Engineer: What surface of the target does the binder cover?

Analyst: A mostly helical face of a hemerythrin-like domain-containing protein from Thermodesulfobacterium, with hydrophobic side chains at its centre and charged ones around the rim. All structures and outcomes here are computed rather than measured, with changes in binding reflecting how a structure prediction model rates each variant's interface.

Engineer: Here is the target sequence: MPFLEWNDNFLTGIKEIDQQHKKMFNMVNALYEAVRLKVDKKFLINSINTLNNYFETHFKFEEELLERYGYPEIEKHKEEHEGFKRSFKELIDQEEVNFSEVLKHLKNWWVSHLLVHDKKYGNFLAGKINSQ

And the starting binder: DDDDRRVVIDEPSEDGDRRYRLRAEYIEDDDDDDDRVELDLEVRREDEDEPVRARAVAYMPASELSLLPRVARAMYRFMVGAVDMGVDPDLEFV

The predicted pose of the binder on its target:
Amino acid sequence: MPFLEWNDNFLTGIKEIDQQHKKMFNMVNALYEAVRLKVDKKFLINSINTLNNYFETHFKFEEELLERYGYPEIEKHKEEHEGFKRSFKELIDQEEVNFSEVLKHLKNWWVSHLLVHDKKYGNFLAGKINSQ
Amino acid sequence: DDDDRRVVIDEPSEDGDRRYRLRAEYIEDDDDDDDRVELDLEVRREDEDEPVRARAVAYMPASELSLLPRVARAMYRFMVGAVDMGVDPDLEFV
Repeated sequence: MPFLEWNDNFLTGIKEIDQQHKKMFNMVNALYEAVRLKVDKKFLINSINTLNNYFETHFKFEEELLERYGYPEIEKHKEEHEGFKRSFKELIDQEEVNFSEVLKHLKNWWVSHLLVHDKKYGNFLAGKINSQ
Repeated sequence: DDDDRRVVIDEPSEDGDRRYRLRAEYIEDDDDDDDRVELDLEVRREDEDEPVRARAVAYMPASELSLLPRVARAMYRFMVGAVDMGVDPDLEFV
């Protein structure tokens, strides 16, 4: 059973976003597996840094889309992203990275963010994109 | 057997618009600390002449060689995500 188990409740209905979310689940699950297989720490840390860059790229894509279509709660949504970037950076910038805490934070935050916040904008955008 | 030191994953993307080929090879070095998996991902799209390439290196002792297929599959999934987003997946460790 994968660490992050994908199901259709995570779908926003926006194809590019949903593809990015699915690939993010695959990347986090791959990191989980690498930690379990006790792959060297330098590899794990570089993987985490690559994953961080993935998150930032994804957030920019998402925020630009929300701005384009006038999502009313975009500033609140950006604040959620900034909060994650700050908390994630705090975990990964430690002298001794605790990989279990990193993985737990990733699971807790992303599952909640997708089901609550991203679903909300998906409902809003579905009316806007399809009506154009 | 030489085949237990190599893994190849060759799969289309979910949408079918690209093809991923990962080659993972276990390399034993004279210095045991340098025993490693070298990973090479190639992503081909129909509308592009040159594939996108990404490389990674993971150090692991020869005693863990039986895990190579699992490591390769995990890294395949990770590297595909990074390449498809345009994030540098070069995970070389020094």

How do they meet?

Analyst: Numbering each chain from its start, the binder's first helix lies across the target's M27, A30, F43 and Y54. The binder's tail runs past the target's K42 and N46, and an acidic loop reaches the target's K15 and K22. Each step makes substitutions in the binder and is compared with the running best.

Engineer: The first step is V37I, M60L, M85F and F93L. What happens?

Analyst: The variant is far less likely to bind, by the model, which cannot place it reliably. V37 and M60 have no lasting contacts, whereas M85 nestles among the target's Q20, Y54, T57 and H58. A rigid ring may fit poorly there, though the substitutions aren't separated.

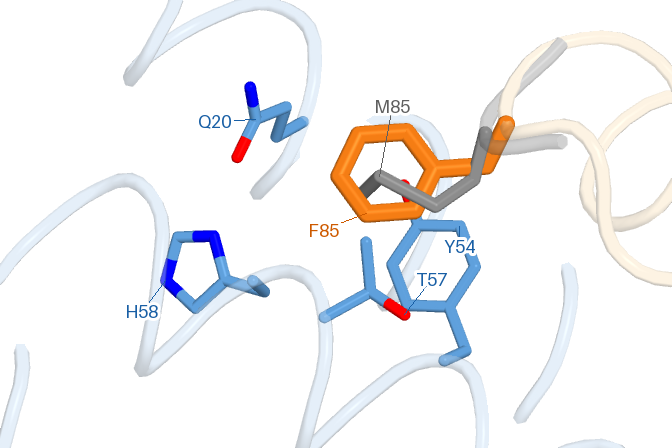
M85F beside the target's Q20, Y54, T57 and H58, with the old side chain gray, the new one orange and target residues blue. Throughout, dashed lines are the polar contacts of just the one model drawn; the text follows the consensus of the predictions, so the two can differ.

Engineer: What about F78M with V94W?

Analyst: That is a better predicted binder, and it becomes the running best. In the helix, M78 keeps the phenylalanine's contacts with the target's M27, A30, S47 and L51, trading T50 for L31. A flexible chain may settle more easily into this hydrophobic patch. W94 rests against the target's K42, replacing a backbone hydrogen bond. Either could be responsible.

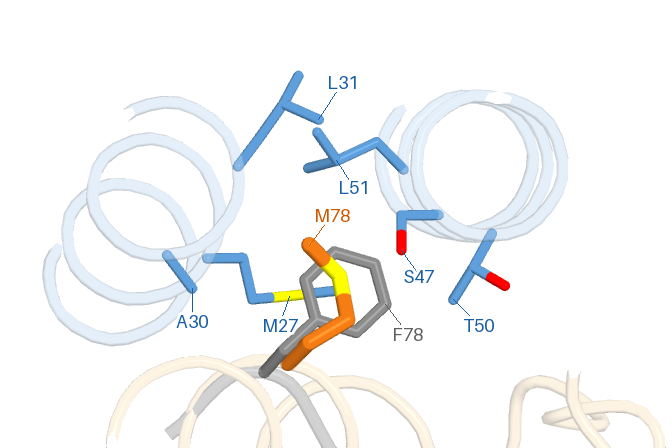
F78M among the target's M27, A30, L31, S47, T50 and L51.

Engineer: And D15S, A56V, R77K and G81R?

Analyst: This is expected to be a much weaker binder, with no trustworthy placement. Serine cannot keep D15's salt bridge to the target's K15. G81 sits close to the target's M27 and Y54, probably leaving little room for arginine.

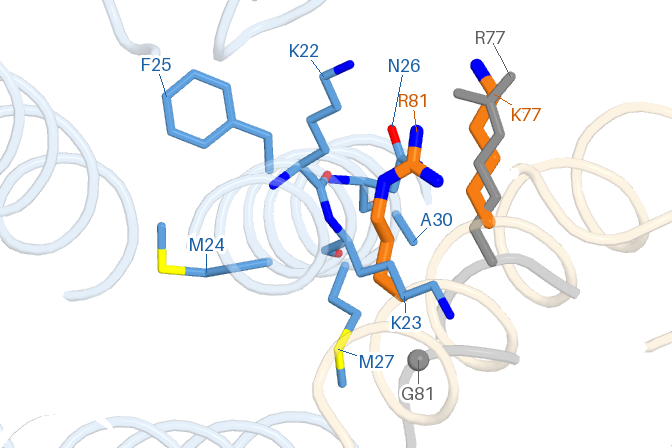
G81R and R77K near the target's K23, N26, M27 and A30, with the variant laid onto the earlier pose.

Engineer: How do V57Y and F93L fare?

Analyst: They give a poorer predicted binder. Strand position 57 only grazes the target's F43 with either residue. In the tail, F93 lies against F43, while leucine just brushes it and N46, so lost aromatic packing may be the cost.

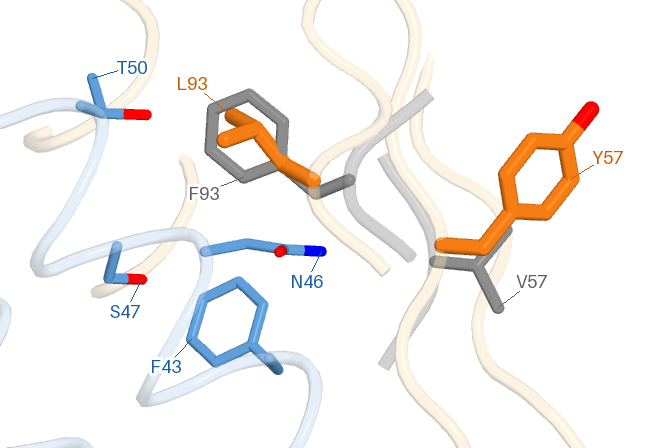
F93L and V57Y near the target's F43 and N46.

Engineer: Next, D90A and L91F?

Analyst: The variant is about as likely to bind, by the model, so neither is kept. Position 90 stays clear of the target. F91 meets the target's F43 and N46, where L91 has no lasting contact in the running best, but added contact brings no net gain here.

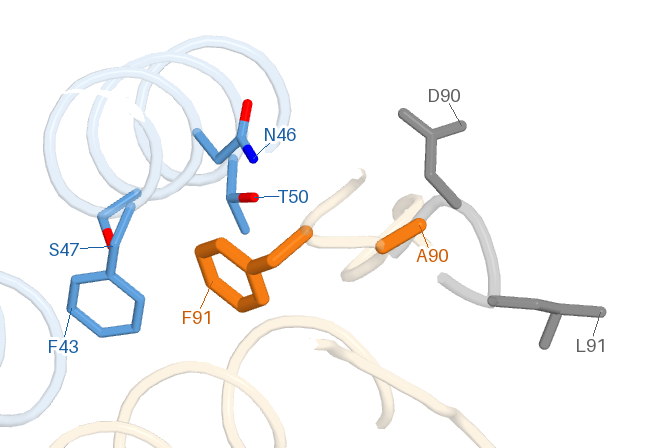
L91F and D90A near the target's F43 and N46, with the old binder laid onto the new pose.

Engineer: What do R70A and R77E do?

Analyst: They make it less likely to bind, by the model. The binder's R70 forms a salt bridge with the target's E33 and leans on L37, despite the like charge of R36 nearby. Alanine loses the bridge and scarcely reaches L37, the likelier cause, since position 77 still touches the target's N26.

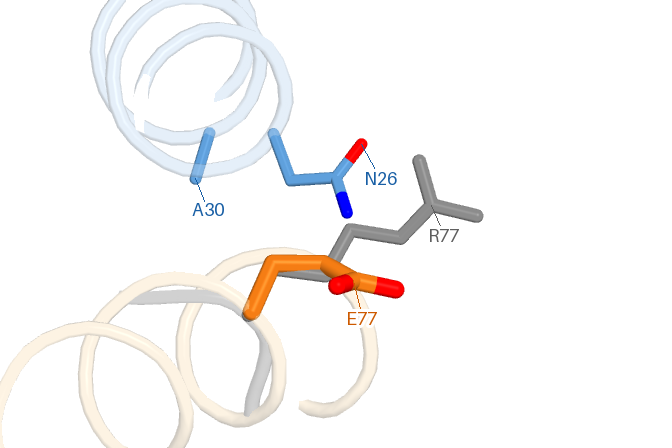
R77E beside the target's N26 and A30.

Engineer: And A74I with D88P?

Analyst: It is an equally good predicted binder, and the running best stays. I74 extends alanine's contacts with the target's A30 and E33 to A34 and F43, but the binder's Y59 and L67 slip from the target's D40 and L37. Loop position 88 stays out of contact.

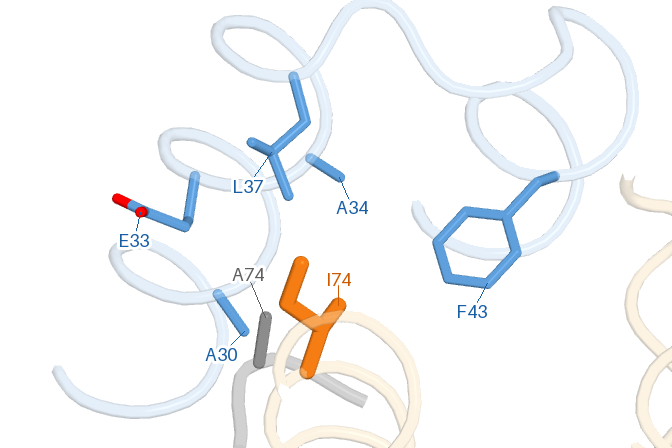
A74I among the target's A30, E33, A34, L37 and F43.

Engineer: How about E14K and R77K?

Analyst: The result is expected to be a weaker binder. E14 forms a salt bridge with the target's K22, while lysine carries the same charge as that partner and loses contact. K77 still meets the target's N26, so the charge reversal is the more plausible cause.

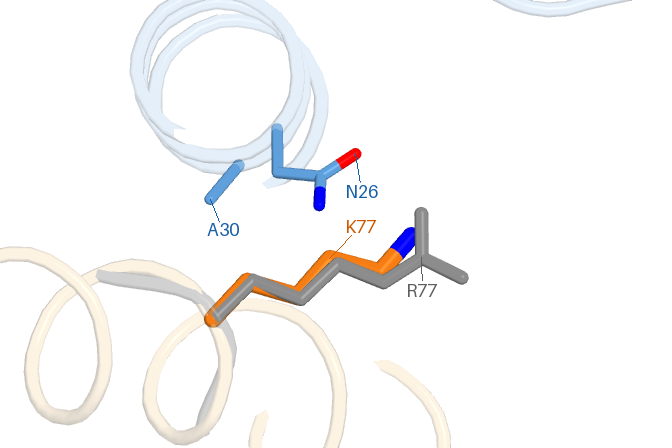
R77K beside the target's N26 and A30.

Engineer: What follows from R77K, M85L, V87L and W94V?

Analyst: A far poorer predicted binder. L85 keeps methionine's partners, and L87 spreads from the target's N53 to Y54 and T57. However, K77 moves from the target's N26 to A30, V94 loses K42, and the binder's M78 loses A30. These shifts don't clearly explain so large a drop.

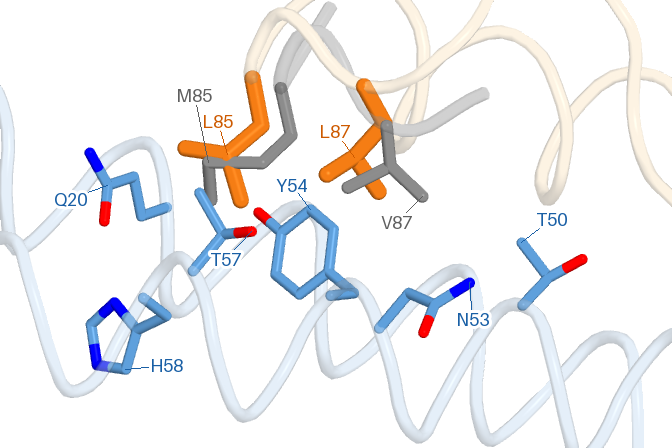
M85L and V87L near the target's Q20, N53, Y54, T57 and H58.

Engineer: And A74I with P89L?

Analyst: This pair is more likely to bind, by the model, and is carried forward. I74 again reaches the target's A34 and F43, a nonpolar setting that suits it, and L89 lightly touches T50. Since A74I with D88P changes little, either L89 helps, perhaps by freeing the loop, or P88 masks a benefit of isoleucine.

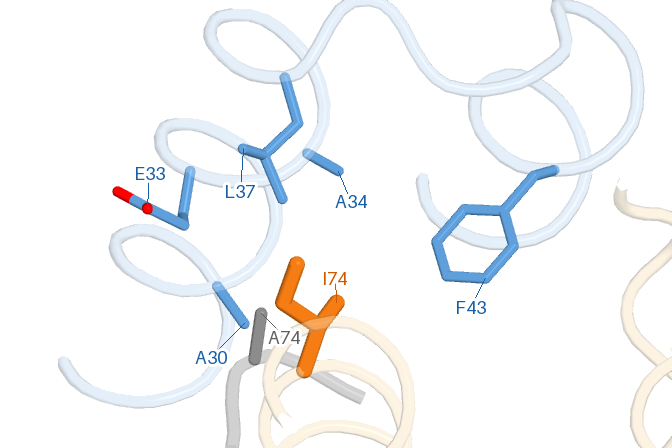
A74I against the target's A30, E33, A34, L37 and F43.

Engineer: What about M85H and D90Q?

Analyst: The model makes that variant much less likely to bind. H85 keeps methionine's neighbours and even hydrogen-bonds to the backbone of the target's H58, but a polar ring may suit this niche poorly. Meanwhile, Q90 loses the contact D90 now makes with the target's N46, and the binder's V87 leaves N53.

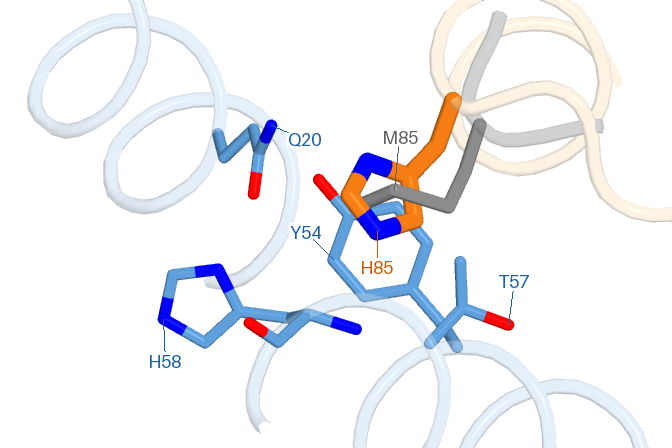
M85H among the target's Q20, Y54, T57 and H58.

Engineer: Take E14K, R18K, L67E and F93T.

Analyst: Together they yield a much poorer predicted binder. The salt bridge to the target's K22 disappears again, and K18 leaves a positive charge beside the target's K23. E67 puts an acid by the target's hydrophobic L37, while position 93 shifts its faint contact from K42 to N46. Several costs may add up.

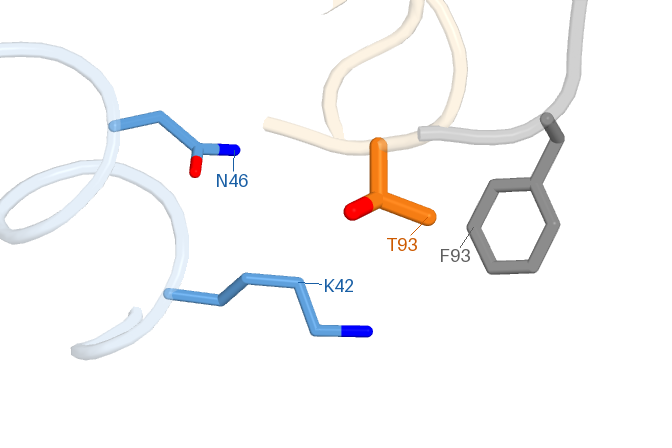
F93T near the target's K42 and N46, with the old binder laid onto the new pose.

Engineer: How do G81W, M85S, L89H and E92I turn out?

Analyst: The variant is expected to be a far weaker binder, and its pose shifts. W81 presses against the target's M27, S47 and T50, while S85 abandons methionine's niche. Positions 89 and 92 lose their light contacts, and the binder's E14 and D15 lose their bonds to the target's K22 and Q19. Tryptophan in a glycine's space may pry the helix away.

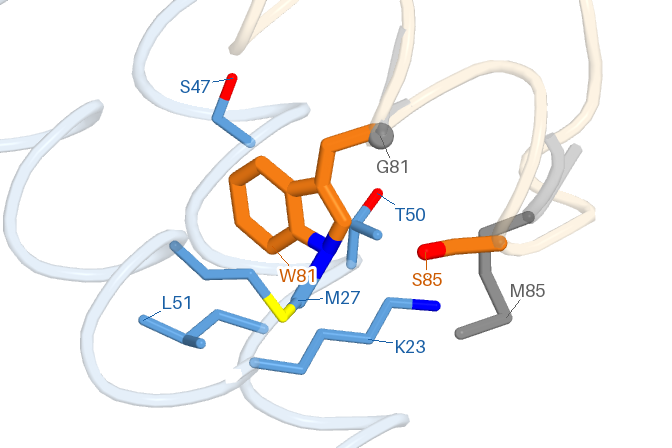
M85S and G81W near the target's M27, S47 and T50, with the old binder laid onto the new pose.

Engineer: And E14D, L67R, A82I and D90E?

Analyst: They leave it far less likely to bind, by the model. R67 hydrogen-bonds to the backbone of the target's L37, and I82 contacts M27, T50 and Y54 more fully than alanine, possibly crowding them. Yet D14 loses the target's K22 and E90 loses N46, suggesting that length matters even when charge is kept.

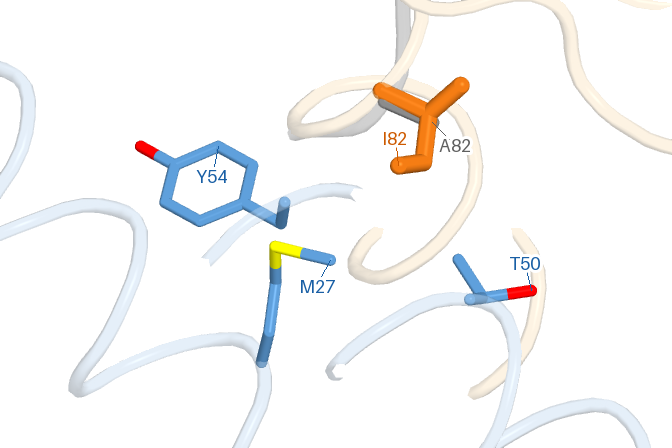
A82I against the target's M27, T50 and Y54.

Engineer: What comes of M78L and L89P?

Analyst: A markedly poorer predicted binder. L78 holds the target's M27 and A30 but loses S47, perhaps because its branched chain has less reach. Restoring proline at 89 removes the light touch on the target's T50 and may constrain the loop.

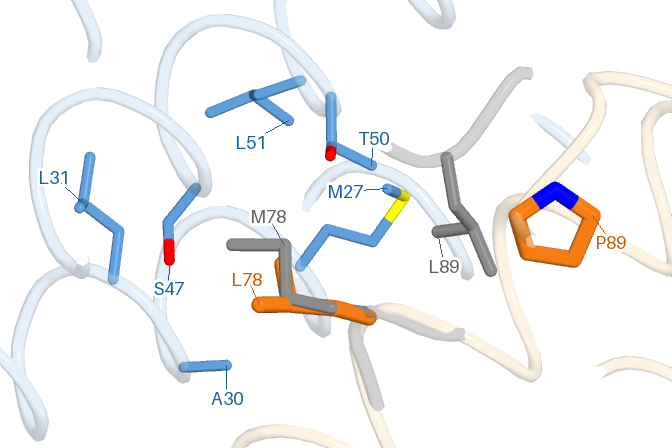
M78L and L89P near the target's M27, A30, S47 and T50.

Engineer: How about Y59F, E64M, R77A and L91F?

Analyst: This is expected to be a stronger binder, and it becomes the running best. M64 gains a hydrophobic contact with the target's V39, and F91 settles against N46 and S47. A77 sits by the target's N26 instead of A30, while position 59 still skims D40. The binder's L67 regains the target's L37, and D90 engages N49 and T50. No single substitution can take the credit.

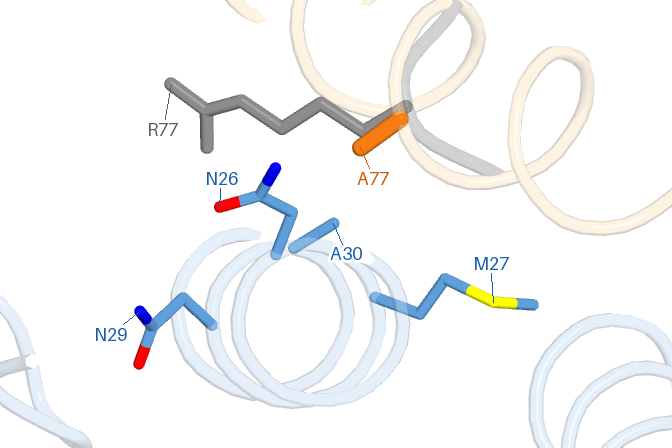
R77A beside the target's N26, M27, N29 and A30.

Engineer: And R70K, I74F, M78K and D90T?

Analyst: By the model, that is far less likely to bind, and no dependable pose emerges. K78 would bury a charge among the target's M27, L31 and L51, and F74 may overfill isoleucine's space. R70's salt bridge and D90's hydrogen bonds are also put at risk.

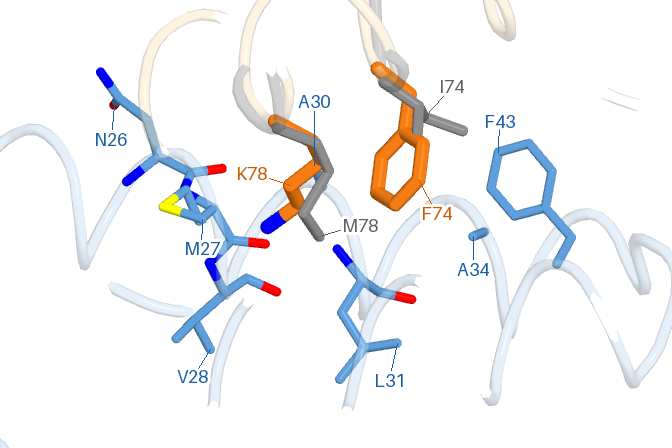
M78K and I74F near the target's M27, A30, L31, A34 and F43, with the variant laid onto the earlier pose.

Engineer: What about R70P and V87I?

Analyst: The pair makes a poorer predicted binder. P70 still touches the target's L37 but loses the E33 salt bridge, and proline may distort the helix. I87 keeps the target's N53 and Y54 but loses T57, and the binder's M64 and L67 also lose contact.

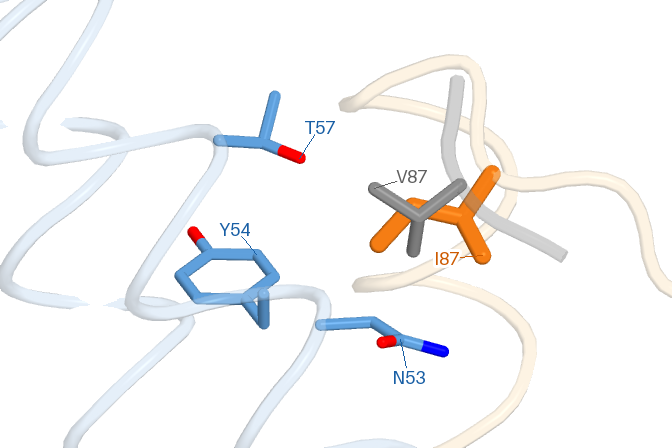
V87I beside the target's N53, Y54 and T57.

Engineer: Which design comes out best overall?

Analyst: The one carrying Y59F, E64M, A74I, R77A, F78M, P89L, L91F and V94W. It is a far better predicted binder than the start, with a confidently modelled interface.

Its sequence is: DDDDRRVVIDEPSEDGDRRYRLRAEYIEDDDDDDDRVELDLEVRREDEDEPVRARAVAFMPASMLSLLPRVARIMYAMMVGAVDMGVDLDFEFW

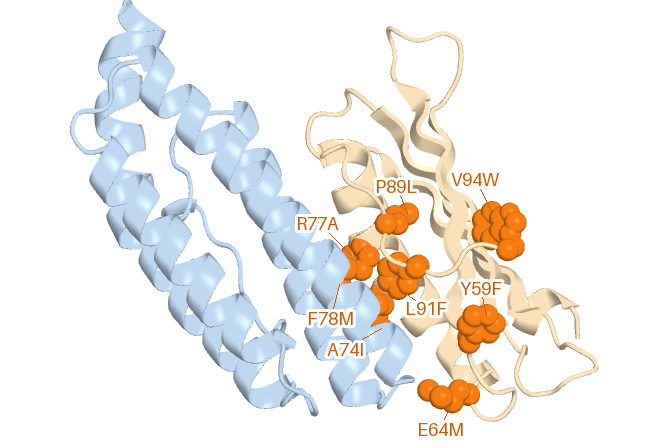
The final complex, with the target pale blue, the binder pale orange and side chains that differ from the start as orange spheres.

Engineer: So what does this target want from a binder?

Analyst: The predictions favor a hydrophobic helix face, though substitutions always come in groups, so individual preferences are inferred. The binder's M78 fills the target's M27, L31 and L51 patch, I74 covers A34 and F43, and M85 lies by Y54 and H58. Flexible methionine seems to suit 78 and 85, with small residues at 77, 81 and 82.

At the edges, they favor the binder's M64 against the target's V39, F91 against N46 and S47, and D90 hydrogen-bonding to N46, N49 and T50. Charges should complement the rim, with the binder's E14, D15 and R70 facing the target's K22, K15 and E33.

They disfavor breaking those salt bridges, burying charge at 78, adding bulk at 81 and replacing M85, even when the replacement keeps the same neighbours or adds a hydrogen bond.